# Supplementary Note: Interface Determinants of a Helical Minibinder on an Archaeal 30 kDa Subunit Domain

## Starting design and its pose

The target is the NADH:ubiquinone oxidoreductase 30 kDa subunit domain-containing protein from a Thermoproteota archaeon. Structures and binding outcomes in this note are all computed, not measured.

Target sequence: MVREMSGETLESMIPWAEEVREERTGVIEVRVPREKLRDTVLAVKRAYGMIQASMITGTDFGDRFELAYFIWLHSPKVYVVLKTSCPRDSPEVDTLVDMIPGVHIYENEVYDLLGVNFRGNDRLVSPFLKPETMRPDEYPLRKDWRRGDAK

Starting binder sequence: NEALRNYVLNFFENVADIVVRSEYSKDQKDFLLERRKEYLVRYAADQGGDPEEYAELLEEKKQRAKKQYQ

Predicted starting complex, target first:
Amino acid sequence: MVREMSGETLESMIPWAEEVREERTGVIEVRVPREKLRDTVLAVKRAYGMIQASMITGTDFGDRFELAYFIWLHSPKVYVVLKTSCPRDSPEVDTLVDMIPGVHIYENEVYDLLGVNFRGNDRLVSPFLKPETMRPDEYPLRKDWRRGDAK
Amino acid sequence: NEALRNYVLNFFENVADIVVRSEYSKDQKDFLLERRKEYLVRYAADQGGDPEEYAELLEEKKQRAKKQYQ
């Protein structure tokens, strides 16, 4: 088990990272291309063992969606905020559910509310959090969404 | 299944991320908090629990998050 953790340690493990930044003590942000998302999680699991995902957030930046995976590393007691983007007009990334089973409900929330497909997760459903009366193509986490406009 | 139940409860109870998100509009935050509460209450009823108790728990966690991050 690794006893210490830093942004510099992560940079060496994840040479494909576009950015590694220590946000504050115990919180390190890592940005990767979406094609490297699974490789990143595998590298972190191999180095630090037991990991948990505490949440996934999705943000609409207009031309792209940004996903942030909040991953707790038990041994060094550090949060890794793993960020990746997908094009808004091709909104998909590979699922992590086989590596971190607890991400399923978060992938489903982002699928339902932002419209990102998680390739390989055959159990995504919609509506999940959306009201049944909401249109299937209405995505409340998109930046152009306004409550009441869909009626 | 207790393990699945714990994952679902942790998801709905973890509302601090919604409260502190600067990228979400007020309407989006209100929508998310409302929908997580609604789903948690329905989940509790389906599992034979007390929906009112779960709704109070979520409200307590929401107020704690506001106090810590506002």

The binder is a 70-residue minibinder, and two of its helices supply the modelled interface. On helix 1, Phe11 lies against the target's Ile105, Tyr106 and Glu109, while Asn14 hydrogen-bonds to the backbone of the target's Ser54. Tyr24, in the loop after helix 1, hydrogen-bonds to the backbone of Gly58 and rests on Leu141.

Helix 2 carries the larger share. Its Phe31 sits among the target's Leu113, Pro131, Met134, Pro140 and Trp145. Around it, Gln28 and Arg35 hydrogen-bond to target backbone, Glu34 pairs with Arg147, Arg36 pairs with Glu109, and Tyr39 covers Phe128 and Leu129. Each mutant below is compared with the reference, meaning the best design so far; at the outset, that is the starting design.

## Helix 1, the connecting loop and the helix 2 face

The first mutant combines F11I on helix 1 with Y39F on helix 2. Against the reference, the pair is predicted to win on binding by a wide margin. Phe39 keeps Tyr39's packing on the target's Phe128 and Leu129. Ile11 has no steady target contact, but nearby Leu4 now packs on Ile105, and Tyr7 packs on Tyr106 and hydrogen-bonds to Glu109. Tyr39's hydroxyl has no modelled hydrogen bond to the target, so losing it probably costs little. The two swaps are not separated, and both carry forward.

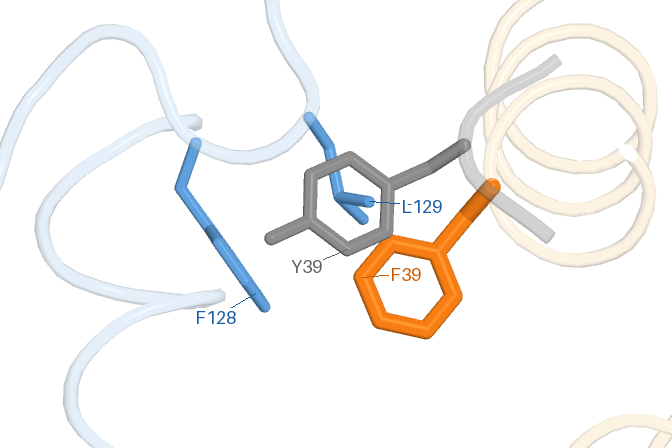
Close-up of Y39F, with the old side chain in gray, the new one in orange and the target's Phe128 and Leu129 in blue. Dashes in these pictures mark polar contacts in a single prediction; the text goes by what most predictions agree on, which may be fewer bonds.

The next mutant carries L4R, Y24F, Q28T and L32A. With these swaps, the binder is predicted to grip the target far worse. In the reference, Leu4 packs on the target's Ile105, Tyr24 hydrogen-bonds to Gly58's backbone, Gln28 hydrogen-bonds to the backbone of Pro140 and Arg142, and Leu32 makes only marginal contact. The model finds no dependable placement for the mutant, so its new contacts cannot be read. One likely factor is Phe24, which has no hydroxyl to replace Tyr24's hydrogen bond. The reference stands.

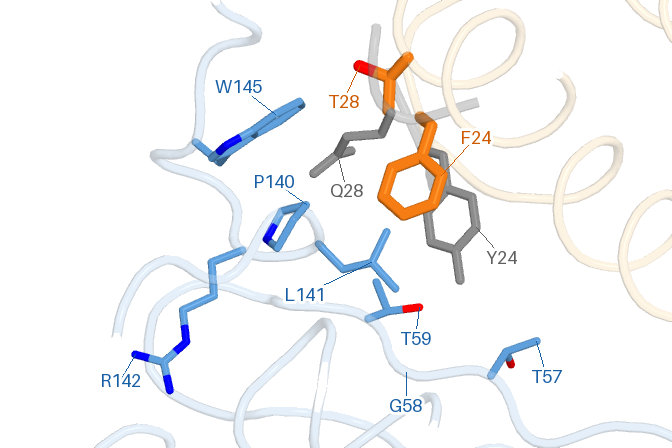
Close-up of Q28T and Y24F, with the variant laid onto the reference's pose near the target's Gly58, Leu141 and Trp145.

N10Y and R21K both fall on helix 1. The predicted outcome of this pair is a large loss of binding to the target. Asn10 packs on the target's Ser54 and hydrogen-bonds to Tyr106, while Arg21 contacts Thr57. With the swaps, the binding pose becomes uncertain. Tyrosine is much bulkier than asparagine and may not fit at position 10, although R21K could also contribute. Neither swap is kept.

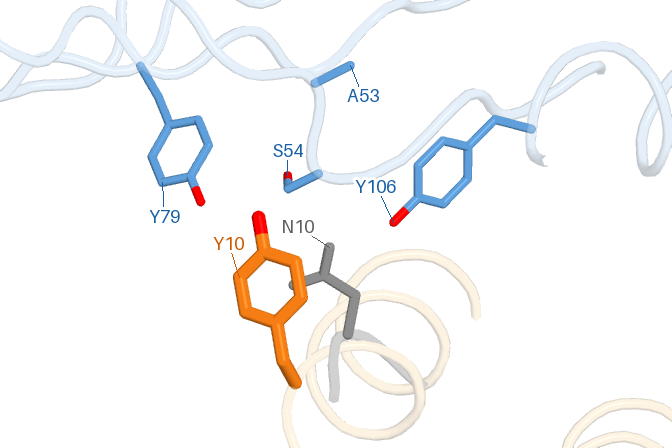
Close-up of N10Y, with the variant laid onto the reference's pose beside the target's Ser54, Tyr79 and Tyr106.

## Phe31, its neighbours and the charged pairs

Entry type: variant. Change: N6D, F31V, L32I and F39L. Predicted verdict: strongly destabilizing for binding. Asn6 and Leu32 touch the target only lightly in the reference. Phe31 and Phe39 do much more: the first packs on the target's Pro131, Met134, Pro140 and Trp145, the second on Phe128 and Leu129. No reliable pose emerges to show what the new residues do. Valine and leucine lack phenylalanine's aromatic ring, which may leave both sites less well covered. The reference is unchanged.

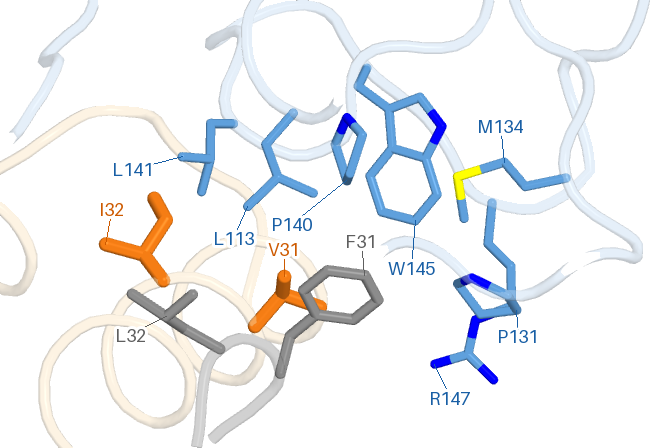
Close-up of F31V and L32I, with the target's Leu113, Met134, Pro140 and Trp145 among the residues drawn.

The next set is N10V, E34T, R35E and F39I. Against the reference, it is predicted to lose heavily on binding. Beyond the contacts of Asn10 and Phe39 already described, Glu34 forms a salt bridge with the target's Arg147, and Arg35 hydrogen-bonds to Leu129's backbone while packing on Leu129 and Pro131. The mutant's docking is too uncertain to interpret. Threonine carries no charge, so E34T removes one side of the salt bridge, a plausible part of the loss. All four swaps are dropped.

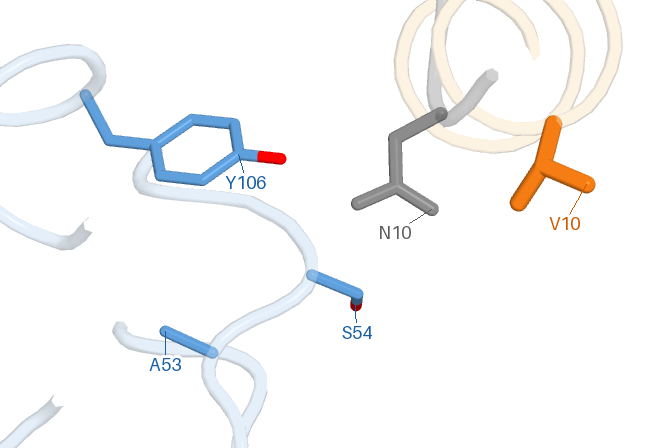
Close-up of N10V, with the variant laid onto the reference's pose near the target's Ala53, Ser54 and Tyr106.

R21S on helix 1 is paired with R36E on helix 2. With these swaps, the binder is predicted to grip the target much worse. Arg21 contacts the target's Thr57, and Arg36 forms a salt bridge with Glu109. The modelled complex no longer has a trustworthy arrangement. R36E would put a negative charge where a positive one had paired with Glu109, so repulsion is a reasonable inference, though R21S is not ruled out. The reference keeps both arginines.

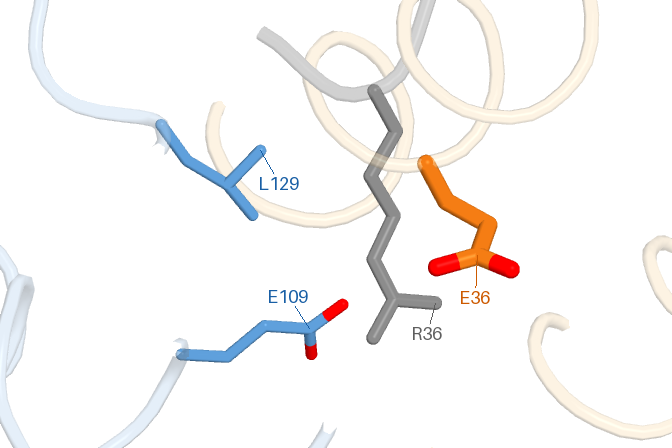
Close-up of R36E, with the target's Glu109 and Leu129 drawn.

## Position 36 and the Arg21–Glu23 edge

R36W changes the same helix 2 position, and Q47E lies farther along that helix. The predicted outcome of the pair is a large gain in binding to the target. Trp36 gives up the salt bridge but still hydrogen-bonds to the target's Glu109. Position 47 has no steady target contact before or after, and Leu4 loses its packing on Ile105. Tryptophan's broad aromatic surface may suit this site, but Q47E is not tested separately. Both swaps join the reference.

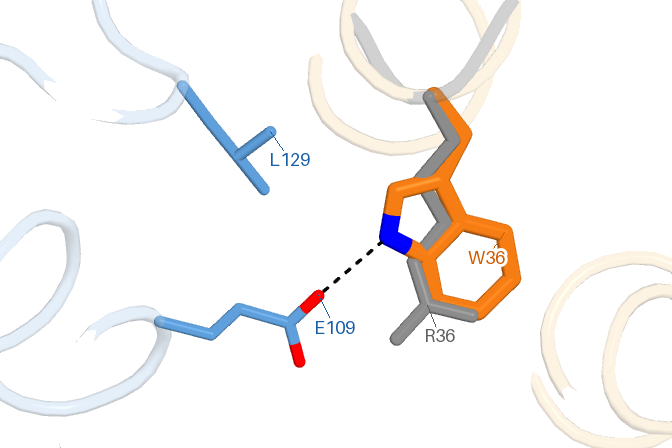
Close-up of R36W, with the target's Glu109 and Leu129 drawn.

Entry type: variant. Change: R21Y and E23V. Predicted verdict: plainly destabilizing for binding. Arg21, near the end of helix 1, packs on the target's Thr57, whereas Tyr21 finds no steady partner. In the loop, Val23 still packs on Thr59, as Glu23 does. These small contact changes do not clearly explain the result, and the reference remains as it was.

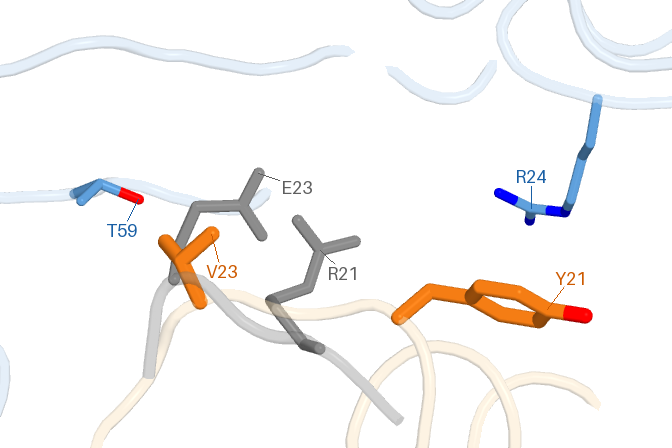
Close-up of R21Y and E23V, with the old binder laid onto the new pose and the target's Arg24 and Thr59 drawn.

## Polar anchors and the aromatic site on helix 2

The next mutant combines N14V on helix 1 with D27Y, Q28E and R35I on helix 2. Against the reference, it is predicted to lose on binding by a wide margin. Asn14 hydrogen-bonds to Ser54's backbone, and Asp27 packs on the target's Arg147. Gln28 hydrogen-bonds to the backbone of Pro140, Leu141 and Arg142, and Arg35 to that of Leu129. The prediction gives no secure view of the altered interface. Valine and isoleucine cannot replace the side-chain hydrogen bonds of Asn14 and Arg35, which probably hurts. None of the swaps carries forward.

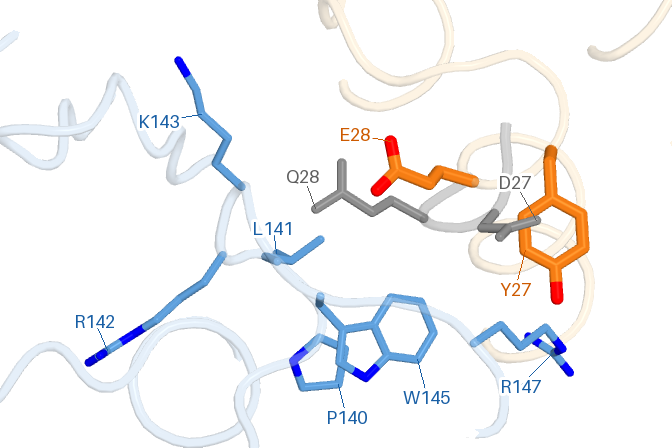
Close-up of Q28E and D27Y, with the variant laid onto the reference's pose near the target's Pro140, Trp145 and Arg147.

F31V and R35I come next, both on helix 2. With them, the binder is predicted to grip the target worse, by a plain margin. This pose is readable. Val31 keeps the target's Pro140 and Trp145 but loses Pro131 and Met134. Ile35 packs on Leu113, Leu129 and Pro140 but no longer hydrogen-bonds to Leu129's backbone. Elsewhere, Tyr24 loses Leu141, and Arg21 comes close to the target's like-charged Lys83. Valine is probably too small to cover all that Phe31 covers. The reference retains Phe31 and Arg35.

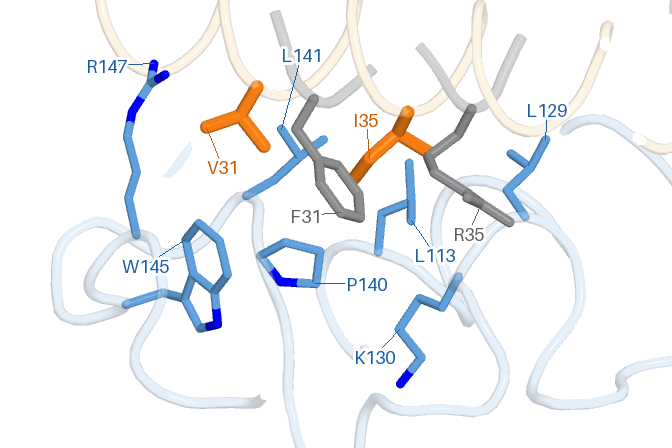
Close-up of F31V and R35I, with the target's Leu113, Leu129, Pro140 and Trp145 among the residues drawn.

D17H on helix 1 joins Q28N, E34L and R35Q on helix 2. The predicted outcome is a large loss of binding to the target. Asp17 only grazes Met55 in the reference, but the other three positions hold the backbone hydrogen bonds and the Arg147 salt bridge. What replaces them is unclear, because the mutant's placement is unreliable. Leucine cannot pair with Arg147, so E34L likely removes a favorable charge interaction. The reference is not altered.

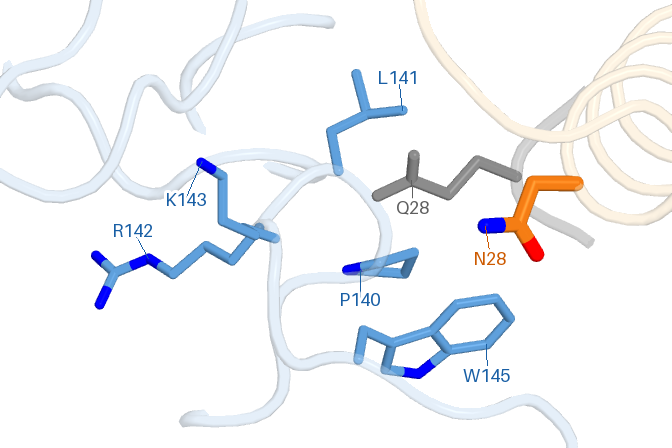
Close-up of Q28N, with the variant laid onto the reference's pose near the target's Pro140, Leu141 and Trp145.

Entry type: variant. Change: Y24E in the loop and F31Y on helix 2. Predicted verdict: strongly destabilizing for binding. Tyr24 hydrogen-bonds to Gly58's backbone and packs on the target's Leu141; Phe31 fills the site around Pro131, Met134, Pro140 and Trp145. With both changed, the computed docking is no longer dependable. Y24E places a charge beside nonpolar Leu141, a probable penalty, but the share owed to F31Y is unknown. Tyr24 and Phe31 stay.

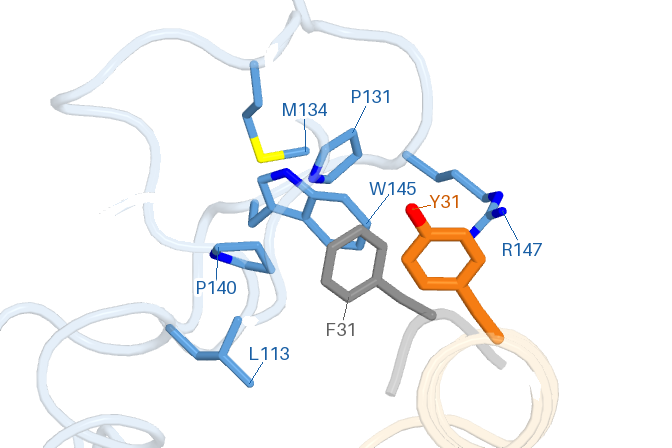
Close-up of F31Y, with the variant laid onto the reference's pose among the target's Pro131, Met134, Pro140 and Trp145.

## Packing around Phe31 and the Asp27 edge

F31W and L32F enlarge two adjacent helix 2 side chains. Against the reference, the pair is predicted to lose on binding by a wide margin. Here the binder shifts into a different, readable pose. Trp31 packs on the target's Leu113 and Pro140 but not on Pro131, Met134 or Trp145. Phe32 gains Met55, Glu109 and Leu113, and helix 1 adds contacts with Ser54 and Met55 while Tyr7 loses its partners. Tryptophan may simply be too large for Phe31's site. The reference keeps Phe31 and Leu32.

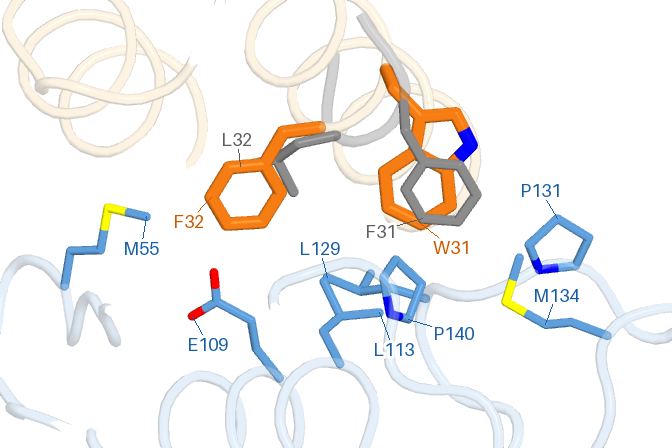
Close-up of F31W and L32F, with the target's Met55, Leu113, Met134 and Pro140 among the residues drawn.

The next mutant carries E23D, D27E, G49L and K67E. With these swaps, the binder is predicted to grip the target worse, again by a plain margin. Asp23 loses Thr59 and approaches the target's Glu66, where like charges may repel. Glu27 packs on Trp145 instead of Arg147, though it hydrogen-bonds to Arg147's backbone. Positions 49 and 67 have no steady target contact in either design. Arg21 also loses Thr57, and Gln28 loses Trp145. The set is not adopted.

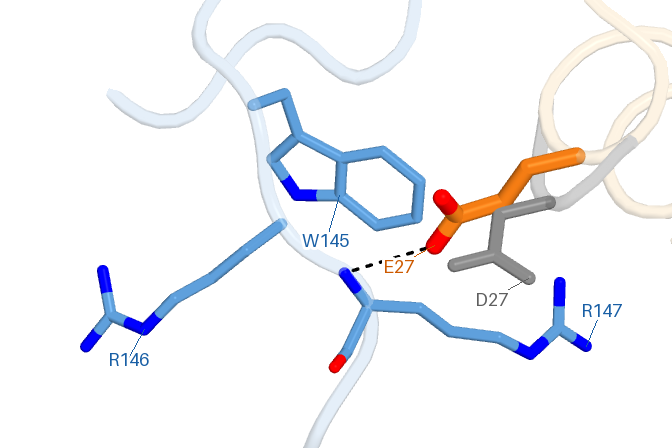
Close-up of D27E, with the target's Trp145, Arg146 and Arg147 drawn.

## Helix 1, the loop tyrosine and the outer positions

Y7M on helix 1 is paired with Q28D on helix 2. The predicted outcome is a large loss of binding to the target. Tyr7 packs on the target's Ile105, Tyr106, Glu109 and Phe128 and hydrogen-bonds to Glu109, while Gln28 holds its usual backbone hydrogen bonds. The model cannot settle how this mutant docks. Aspartate is shorter than glutamine and charged, so it is probably a poor stand-in at position 28; the effect of Y7M remains unresolved. Neither swap is retained.

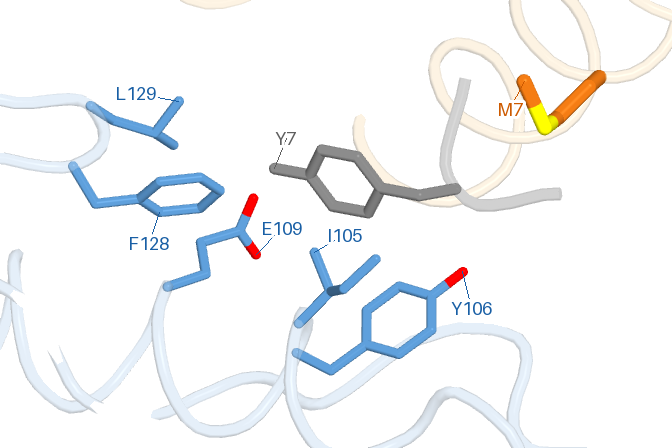
Close-up of Y7M, with the variant laid onto the reference's pose near the target's Ile105, Tyr106, Glu109 and Phe128.

Entry type: variant. Change: A3L on helix 1 and Y24F in the loop. Predicted verdict: plainly destabilizing for binding. Leu3 packs on the target's Gly102, where Ala3 makes only slight contact. Phe24 keeps its packing on Leu141 but loses the hydrogen bond to Gly58's backbone, and Gln28 loses Trp145. The missing tyrosine hydroxyl is the likeliest cost, although A3L is not excluded. The reference retains Ala3 and Tyr24.

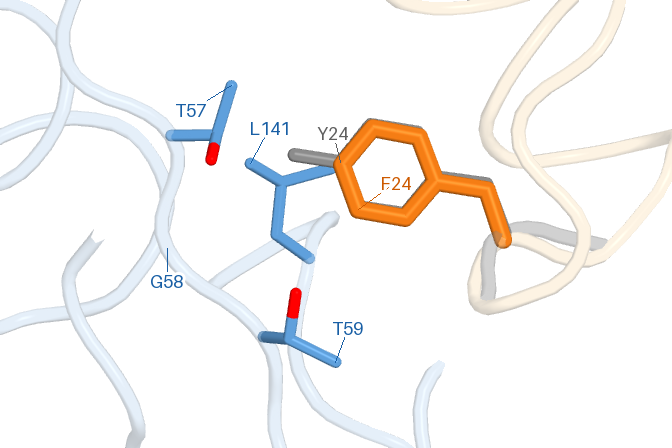
Close-up of Y24F, with the target's Thr57, Gly58, Thr59 and Leu141 drawn.

N6D and R21E on helix 1 are combined with E59N and E60F on helix 3. Against the reference, this set is predicted to win on binding by a plain margin. None of the four new side chains has a steady target contact. Instead, the pose shifts: Ile11 packs on the target's Ile105, Asn14 on Ser54 and Val15 on Met55, while Tyr7 gives up Ile105, Tyr106 and Glu109. The contacts do not show which swap drives the shift. All four carry forward.

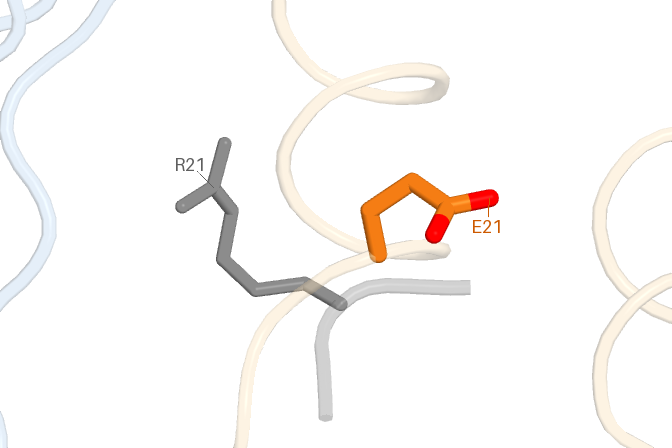
Close-up of R21E, with the old binder laid onto the new pose and no target residue close enough to be drawn.

## The final complex

The mutant with N6D, R21E, E59N and E60F is the best design overall. It also carries F11I, Y39F, R36W and Q47E, and it is predicted to bind far better than the starting design.

Final binder sequence: NEALRDYVLNIFENVADIVVESEYSKDQKDFLLERWKEFLVRYAADEGGDPEEYAELLNFKKQRAKKQYQ

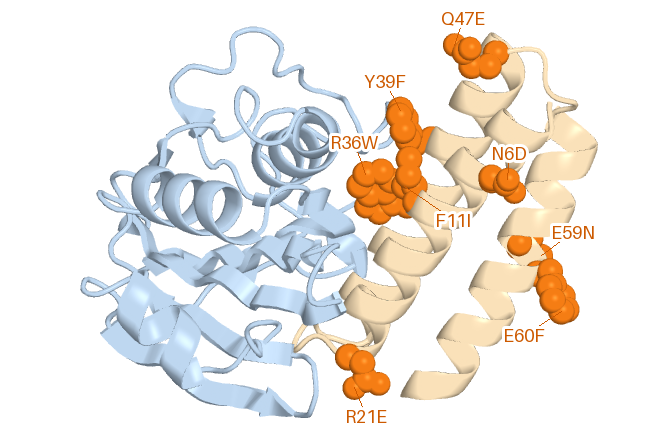
The whole final complex, with the target in pale blue, the binder in pale orange and the side chains that differ from the start as orange spheres.

## What this target wants from a binder

Every mutant changes at least two residues, so these lessons describe what the predictions favor, not the proven effect of any single swap.

The center of the interface favors phenylalanine at binder position 31, against the target's Leu113, Pro131, Met134, Pro140 and Trp145. Valine, tyrosine and tryptophan all appear in losing sets, which suggests a site selective for size and polarity. Position 39 also favors phenylalanine, over Phe128 and Leu129; leucine and isoleucine occur only in losing sets. At position 36, tryptophan packs on Ile105, Tyr106, Glu109 and Leu129 and hydrogen-bonds to Glu109. Glutamate there is best avoided.

Around these aromatics, the target offers backbone to polar side chains. Gln28 reaches Pro140 and Leu141, and threonine, asparagine, aspartate and glutamate all accompany losses. Arg35 reaches Leu129, and Tyr24 combines a hydrogen bond to Gly58 with packing on Leu141. Asp27 sits against Arg147. Glu34 pairs with Arg147 in earlier references, but that salt bridge is absent from the final interface, so its importance is less certain.

Helix 1 favors a modest, mostly nonpolar face: Ile11 on Ile105, with Val15, Ile18 and Val19 around Met55. Asn14 belongs beside Ser54, and bulk at position 10 looks risky. Position 21 is harder to read, since lysine, serine and tyrosine appear in losing sets and glutamate in a winning one without touching the target.

The predictions therefore favor a fitted aromatic core ringed by side chains that hydrogen-bond to the target's backbone. They warn against resizing Phe31, shortening or charging Gln28, and placing negative charge beside Glu109 or Glu66.